The target is a histidine phosphatase family protein from a Chitinophagaceae bacterium.

Target sequence: MKYAISFCFCLMLLGVKAQTTTIILLRHAEKDTTQQTAMMKANPPLTAAGELRASKLLTVLKAYRPDIIYSTNFTRTKATVTPLAQKFNKEIQLYDAKDLVKFAAELEAQKGKTMVVAGHSNTTPALVNLLIKQTKYKDLPDSIYNKFWIVTITNGVATEQVVEY

Starting minibinder sequence: MSAEEKRRSRRLYLELQDQNERLYREYLRARRRGDEGAARELRRELDRLDRRFERVLRKNLDLIDEFALDDASEREFARSMRERLRRQ

Folding the sequences together gives this model.
């Protein structure tokens, strides 16, 4: 009787500490700036180089199994994560880049999950700052497509790393 | 413009984006296989979609803010587009 009660207490404590949330955040790949129509300038597709970069994520992120794949509703952001979404048979979930505070809270609530988030040169570093609760990262330079963040959250403590690819 | 009219305008904007994505993929395929007749026809369809897009933007200039997210060139394009559509 005494040992059974102690065993249950220890299991409850271990269960509370088991979960790590992993969030991989990236800007869309290279966009095609040569388009002439208003619609294609507003919502450009990827270049051929951008399509190759999107496919490269399959190799670069081979250690991860995404539970959820998020994107803003633009051609370039959806296309960047389409190879991953196809590989893992996930439907891309859309988020609103105009309310990043709400979205950061949604990501934090997905305890123990691995999530991939495609965004933009300004919104992606802003979202990282919200998750780490610091104003550490600025907008990406317009020419930089080859970086992503990995944010891990365990027991409410967030750490991040920047990866080039 | 009422809240309902803004929602309808935004739905049409999103529908035009989806059509443009599909037609542009078909256009690129036609170009890669050297089918100049198909490529010209698809180019005309894309241009028709673009005119519809500009009409939607003219009725709801606030939509322009939704695509100025990424860099200075997008922000400058949005500013220039707003000025041009206001004058027409």
């Amino acid at each position: 009787m005494k040992y059974a009660i102690s065993f249950c207490f220890c299991l409850m404590l271990l269960g509370v500490k088991a979960q790590t949330t992993t969030i991989i955040l990236l800007r869309h790949a290279e966009k095609d700036t040569t388009q002439q129509t208003a619609m294609m300038k507003a919502n450009p597709p990827l270049t051929a180089a951008g399509e190759l970069r999107a496919s490269k994520l399959l190799t670069v992120l081979k250690a991860y199994r995404p539970d959820i794949i998020y994107s803003t509703n633009f051609t370039r952001t959806k296309a960047t994560v389409t190879p991953l979404a196809q590989k893992f048979n996930k439907e891309i979930q859309l988020y609103d880049a105009k309310d990043l505070v709400k979205f950061a809270a949604e990501l934090e609530a997905q305890k123990g999950k691995t999530m991939v988030v495609a965004g933009h040169s300004n919104t992606t570093p802003a979202l990282v700052n919200l998750l780490i609760k610091q104003t550490k990262y600025k907008d990406l330079p317009d020419s930089i497509y080859n970086k992503f963040w990995i944010v891990t959250i365990t027991n409410g403590v967030a750490t991040e790393q920047v990866v080039e690819y | 413009m009422s809240a309902e009219e803004k929602r309808r305008s935004r739905r049409l904007y999103l529908e035009l984006q989806d059509q443009n994505e599909r037609l542009y993929r078909e256009y690129l395929r036609a170009r890669r296989r050297g089918d100049e007749g198909a490529a010209r026809e698809l180019r005309r369809e894309l241009d028709r979609l673009d005119r519809r897009f500009e009409r939607v933007l003219r009725k709801n200039l606030d939509l322009i803010d939704e695509f100025a997210l990424d860099d200075a060139s997008e922000r400058e394009f949005a500013r220039s587009m707003r000025e041009r559509l206001r004058r027409q």

All structures and binding effects here are computed rather than measured, and may be mistaken.

## Trial 1: Asp71

Does p.Asp71Glu in the binder damage binding to the target?

It doesn't; predicted binding is stable, and the starting design remains the incumbent. The longer loop residue keeps its salt bridges to target Arg27 and Lys31, escapes the like charge of Asp142 and gains a hydrogen bond to His28. However, binder Asp70 loses its bonds to target Arg27 and His28, and binder Glu74 its bridge to target Arg76, so gains and losses may cancel.

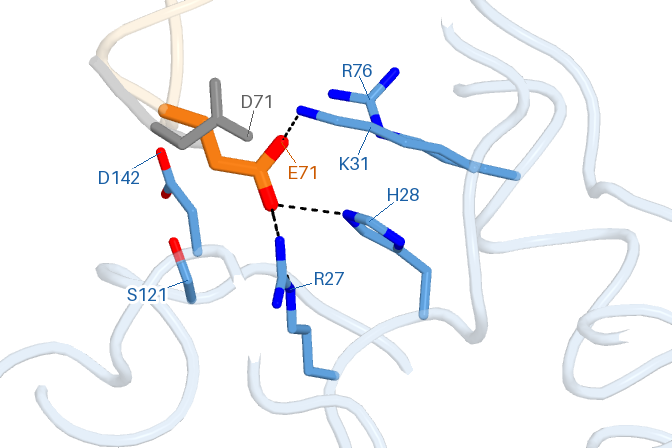
Binder p.Asp71Glu, with the old side chain gray and the new one orange, near target Arg27, His28, Lys31 and Asp142 in blue. Throughout, dashed lines are the polar contacts of just the one model drawn; the text follows the consensus of the predictions, so the two can differ.

## Trial 2: Phe53 and Glu74

Is it true that p.Phe53Ala with p.Glu74Arg would leave binding unaffected?

No, predicted binding drops sharply, and the incumbent stays. In the binder's second helix, Phe53 rests against target Ala38 and Met39, whereas alanine only grazes Met39. In the fourth helix, Glu74 pairs with target Lys31 and Arg76, whereas arginine, sharing their charge, finds no lasting partner. Either loss could be responsible.

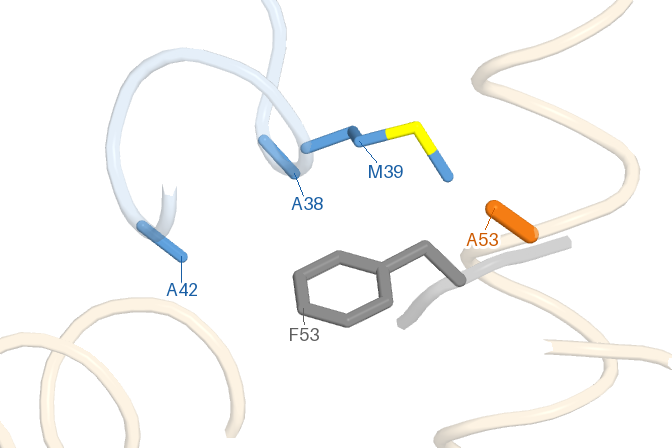
Binder p.Phe53Ala beside target Ala38, Met39 and Ala42.

## Trial 3: Phe67 and Asp70

Is the variant with p.Phe67Tyr and p.Asp70Tyr predicted to improve on the incumbent?

No, it is roughly equal and is not kept. Binder loop residue 67 moves from target Ala42 to Asn43 and Phe74. Residue 70 gives up salt bridges to target Arg27 and Arg76 and hydrogen bonds to His28 and Ser121, lying instead against Phe74, Ala97, His120 and Thr123. The new aromatic packing may compensate for the polar bonds.

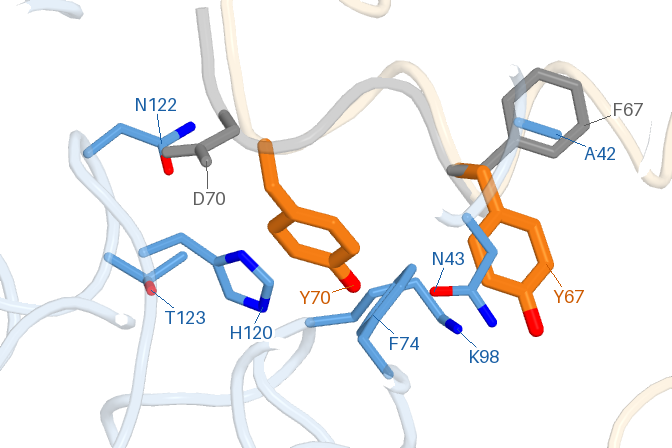
Binder p.Phe67Tyr and p.Asp70Tyr among target Ala42, Asn43, Phe74, His120 and Thr123.

## Trial 4: Glu66

Does p.Glu66Asp weaken the hold on the target?

It doesn't; modelled binding is steady, and the incumbent stands. Either acid in the binder's third helix forms a salt bridge with target Lys98, which suggests that the shorter reach is sufficient.

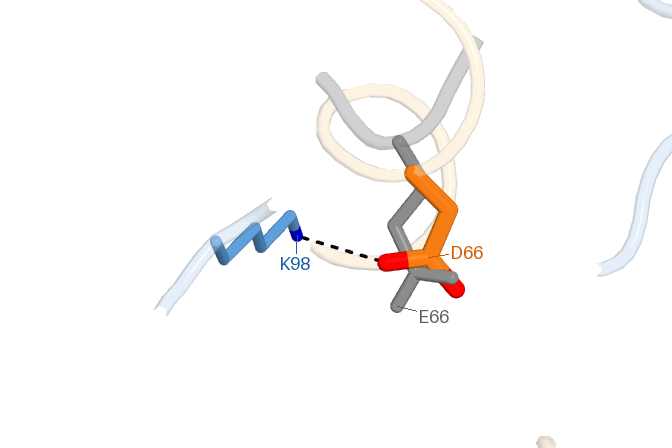
Binder p.Glu66Asp with target Lys98.

## Trial 5: Phe53 and Glu54

Would p.Phe53Tyr together with p.Glu54Lys leave binding as it is?

Yes, the prediction is essentially unaffected, and neither is adopted. Tyrosine covers target Ala38 and Met39 as phenylalanine does, and binder residue 54 still leans on target Ala38 despite its reversed charge. A similar ring and a similar hydrocarbon stem probably preserve these nonpolar contacts.

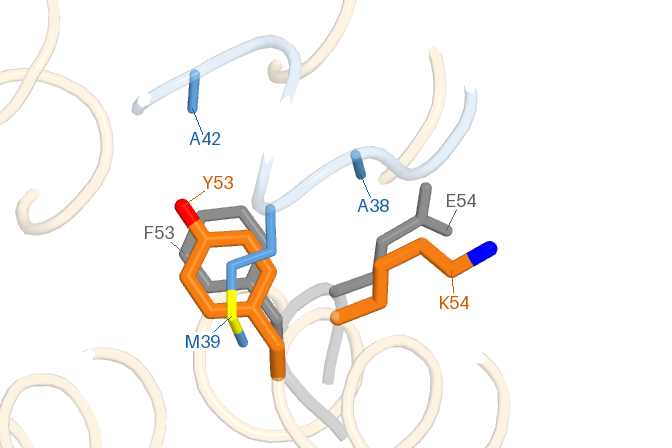
Binder p.Phe53Tyr and p.Glu54Lys beside target Ala38, Met39 and Ala42.

## Trial 6: Asp70

Is the p.Asp70Glu variant expected to be an improvement on the incumbent?

Yes, it is a predicted improvement and becomes the incumbent. Glutamate retains the salt bridges to target Arg27 and Arg76 and hydrogen bonds to His28 and Ser121. It adds packing against Ser121, although its own backbone no longer bonds to that residue. The extra methylene may seat the carboxylate more comfortably in this positively charged pocket.

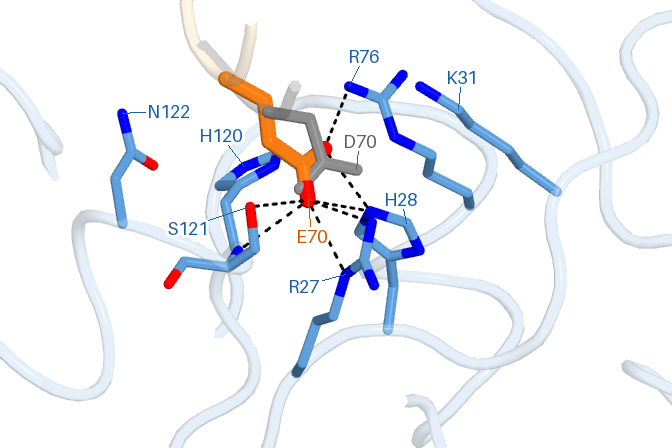
Binder p.Asp70Glu among target Arg27, His28, Arg76, His120 and Ser121.

## Trial 7: Glu21

Does p.Glu21Asp harm binding?

It doesn't; computed binding is stable, and the incumbent is retained. The shorter acid in the binder's first helix still touches and hydrogen-bonds to target Thr75 but loses the salt bridge to Lys78. That bridge apparently contributes little.

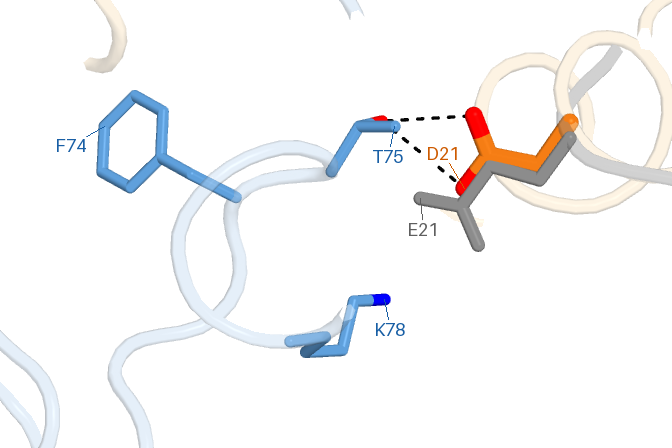
Binder p.Glu21Asp near target Phe74, Thr75 and Lys78.

## Trial 8: Asp18

Is it true that p.Asp18Glu would make no difference to binding?

Yes, essentially none is predicted, so the incumbent stays. In the binder's first helix, Asp18 only brushes target Lys78, and glutamate makes no consistent contact. Binder Gln17 gains a hydrogen bond to target Asn73, but position 18 itself seems peripheral.

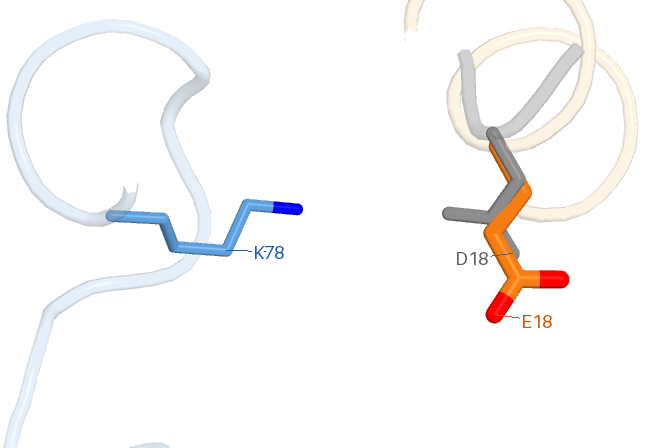
Binder p.Asp18Glu with target Lys78.

## Trial 9: Gln17 and Asp47

Are p.Gln17Met and p.Asp47Asn together predicted to surpass the incumbent?

No, the result is roughly equal, and both are set aside. Binder residue 17 exchanges a hydrogen bond to the backbone of target Asn73 for packing against Met39 and Asn43, plausibly an even trade. Binder residue 47 scarcely reaches target Thr37 as either acid or amide.

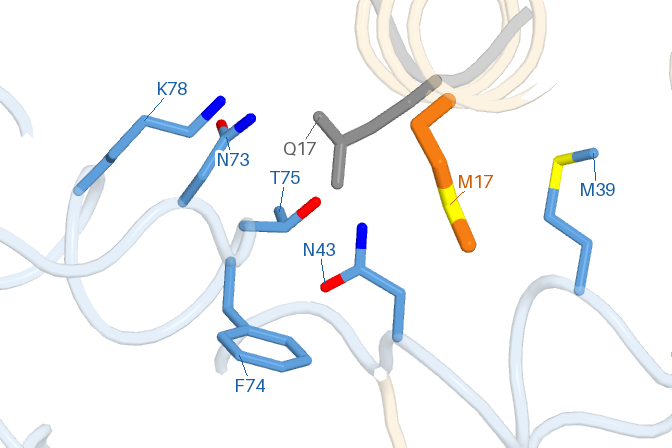
Binder p.Gln17Met near target Met39, Asn43 and Asn73.

## Trial 10: Tyr13 and Phe53

Does combining p.Tyr13Phe with p.Phe53Pro damage binding?

It does; predicted binding suffers badly, and the incumbent stands. Without its hydroxyl, binder residue 13 loses a hydrogen bond to target Asn43 and settles against Met39. Proline at binder position 53 still meets target Met39, but both it and neighbouring Glu54 lose target Ala38. Proline may distort the second helix as well as removing a ring, though its effect is not isolated here.

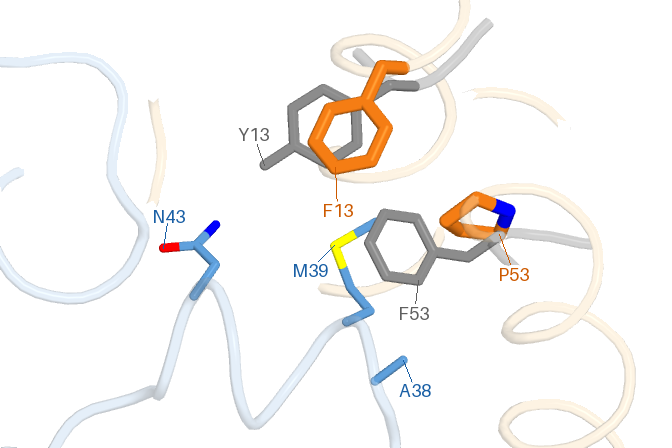
Binder p.Tyr13Phe and p.Phe53Pro with target Ala38, Met39 and Asn43.

## Trial 11: Glu66

Would binding be unaffected by p.Glu66His?

Yes, modelled binding is about the same, and histidine is not kept. In this incumbent, binder Glu66 makes only glancing contact with target Phe74 and Lys98, so there is probably little to lose. Histidine lies against the Phe74 ring without evident benefit.

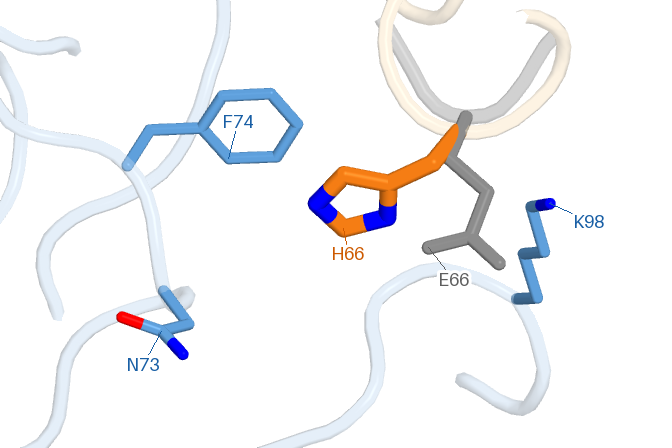
Binder p.Glu66His near target Asn73, Phe74 and Lys98.

## Trial 12: Phe53 and Phe67

Is the variant carrying p.Phe53Ile and p.Phe67His predicted to be an improvement?

No, it is a large step backward and is discarded. In the incumbent, Phe53 covers target Ala38 and Met39, while binder Phe67 covers target Ala42. The variant cannot be placed reliably on the target, so its contacts offer no explanation. A branched side chain and a smaller, more polar ring might fit this hydrophobic patch poorly.

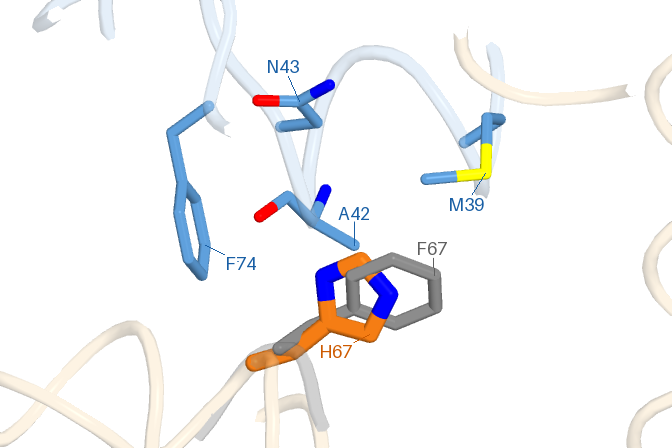
Binder p.Phe67His with target Met39, Ala42, Asn43 and Phe74.

## Trial 13: Phe77 and Met81

Do p.Phe77Trp and p.Met81Leu together impair binding?

They don't; predicted binding improves, and both join Glu70 in the new incumbent. In the binder's fourth helix, Phe77 contacts target Lys41 and Ala42, and the broader tryptophan also spans Ala38. Binder residue 81 largely withdraws from that alanine, so the pair may share the space better. Elsewhere, binder Phe53 gains target Ala42 and binder Glu66 bridges to target Lys98, while binder Leu69 loses packing. Neither replacement can be credited alone.

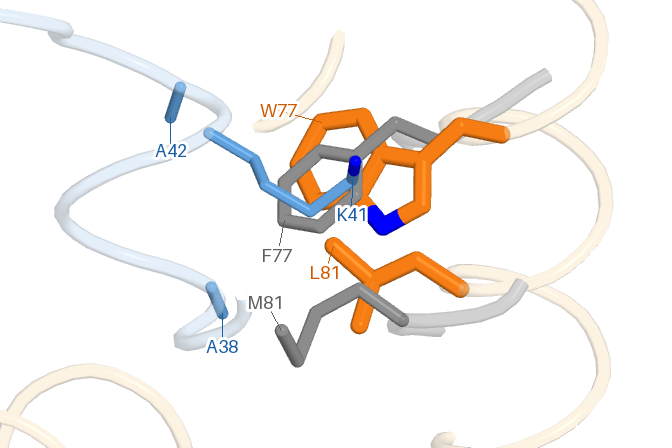
Binder p.Phe77Trp and p.Met81Leu beside target Ala38, Lys41 and Ala42.

## Trial 14: Leu69

Is it true that p.Leu69Phe would leave binding unchanged?

Yes, predicted binding hardly moves, and the incumbent stays. In the binder's loop, Leu69 only skims target Asn122, whereas Phe69 bonds to it through the backbone and rests on target Phe74 and His120. Binder Ala68 loses those same packing partners and its backbone bond to target Arg76, so the loop seems merely to redistribute its contacts.

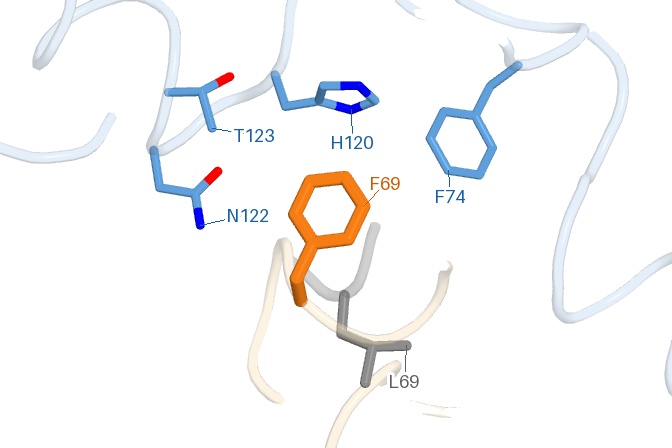
Binder p.Leu69Phe near target Phe74, His120, Asn122 and Thr123.

## Trial 15: Glu66 and Trp77

Is p.Glu66Gln with p.Trp77Phe expected to improve on the incumbent?

No, it is a predicted step backward, and neither is kept. Neutral glutamine loses the salt bridge to target Lys98. Phenylalanine still meets target Ala38, Lys41 and Ala42, but with a smaller ring, and binder Phe53 loses target Ala42. The earlier tolerance at binder position 66 hints that losing tryptophan matters more, although the paired replacements leave this unproven.

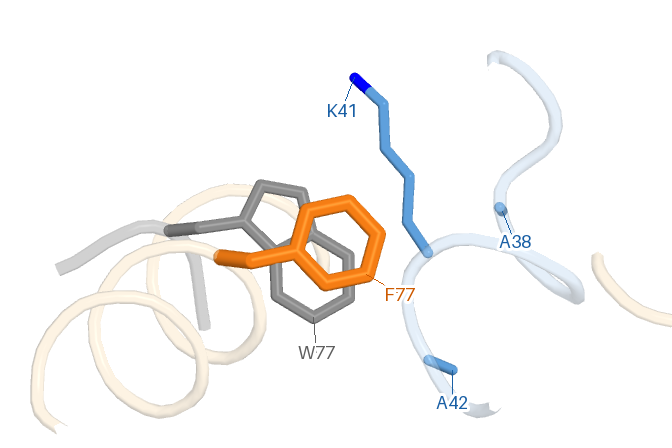
Binder p.Trp77Phe beside target Ala38, Lys41 and Ala42.

## Trial 16: Phe53 and Glu74

Does p.Phe53Trp with p.Glu74Asp damage binding?

It does; computed binding suffers, and the incumbent holds. Tryptophan keeps the contacts with target Ala38, Met39 and Ala42, and aspartate keeps the bridge to target Lys31, so the contacts do not explain the decline. The bulkier ring or the shorter acid may reach its partners with poorer geometry.

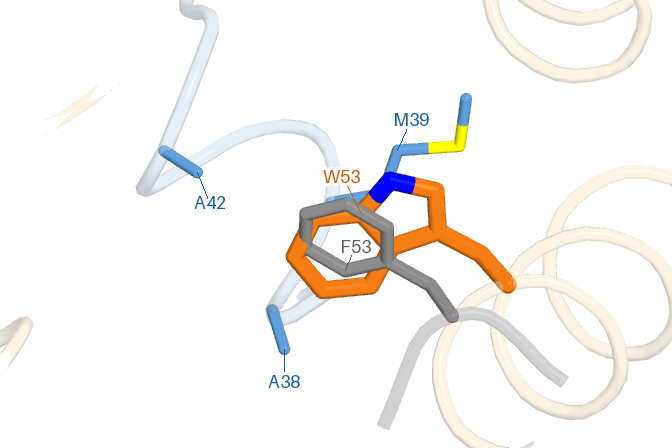
Binder p.Phe53Trp beside target Ala38, Met39 and Ala42.

## Trial 17: Ala68 and Leu69

Would p.Ala68Ile with p.Leu69Phe leave binding unaffected?

Yes, the prediction is essentially level, and neither is adopted. Like alanine, isoleucine sits against target Phe74 and His120 and bonds through its backbone to Arg76. Binder Phe69 now reaches target Ala42, but binder Phe53 loses that contact and binder Glu66 loses its salt bridge. Added bulk in this loop again appears to displace existing contacts.

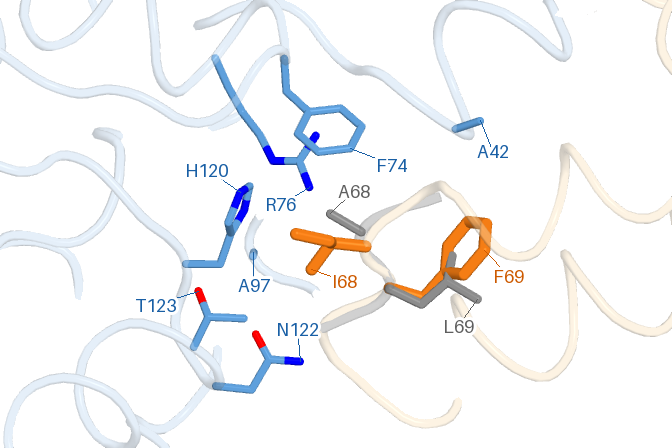
Binder p.Ala68Ile and p.Leu69Phe among target Ala42, Phe74, Arg76 and His120.

## What this target wants

The best design by predicted binding comes from trial 13 and carries p.Asp70Glu, p.Phe77Trp and p.Met81Leu.

Final sequence: MSAEEKRRSRRLYLELQDQNERLYREYLRARRRGDEGAARELRRELDRLDRRFERVLRKNLDLIDEFALEDASEREWARSLRERLRRQ

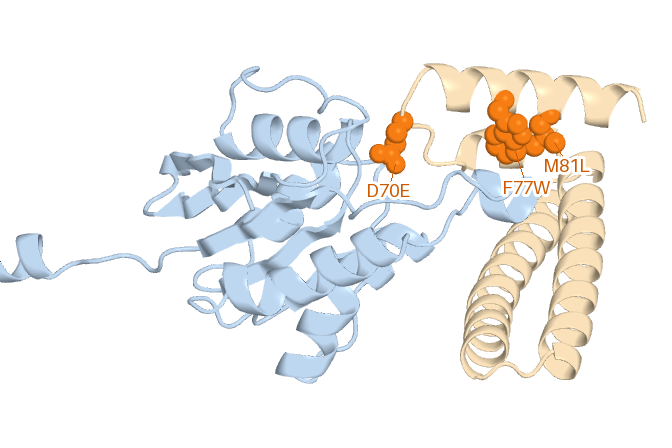
The final complex, with the target pale blue, the binder pale orange and the side chains from p.Asp70Glu, p.Phe77Trp and p.Met81Leu as orange spheres.

The predictions favor acidic side chains facing the target's basic pocket. Glutamate is the best residue tried at binder position 70, where it engages target Arg27, His28, Arg76, His120 and Ser121. Nearby, binder Glu74 pairs with target Lys31.

They also favor aromatic cover over the target helix from Ala38 to Ala42, supplied by binder Phe53, Phe67 and Trp77, the last accompanied by Leu81. Tyrosine appears acceptable at 53 and 67. Binder Tyr24 and Asp50 hydrogen-bond to this region of the target, but their importance is untested.

The combinations to avoid put alanine, proline, isoleucine or tryptophan at binder position 53, reverse or shorten Glu74, put histidine at 67, or give up Trp77 along with Glu66. Each warning comes from paired replacements, so individual blame remains an inference. Enlarging binder residues 68 and 69, or swapping one acid for the other at 18, 21, 66 or 71, brings no predicted gain.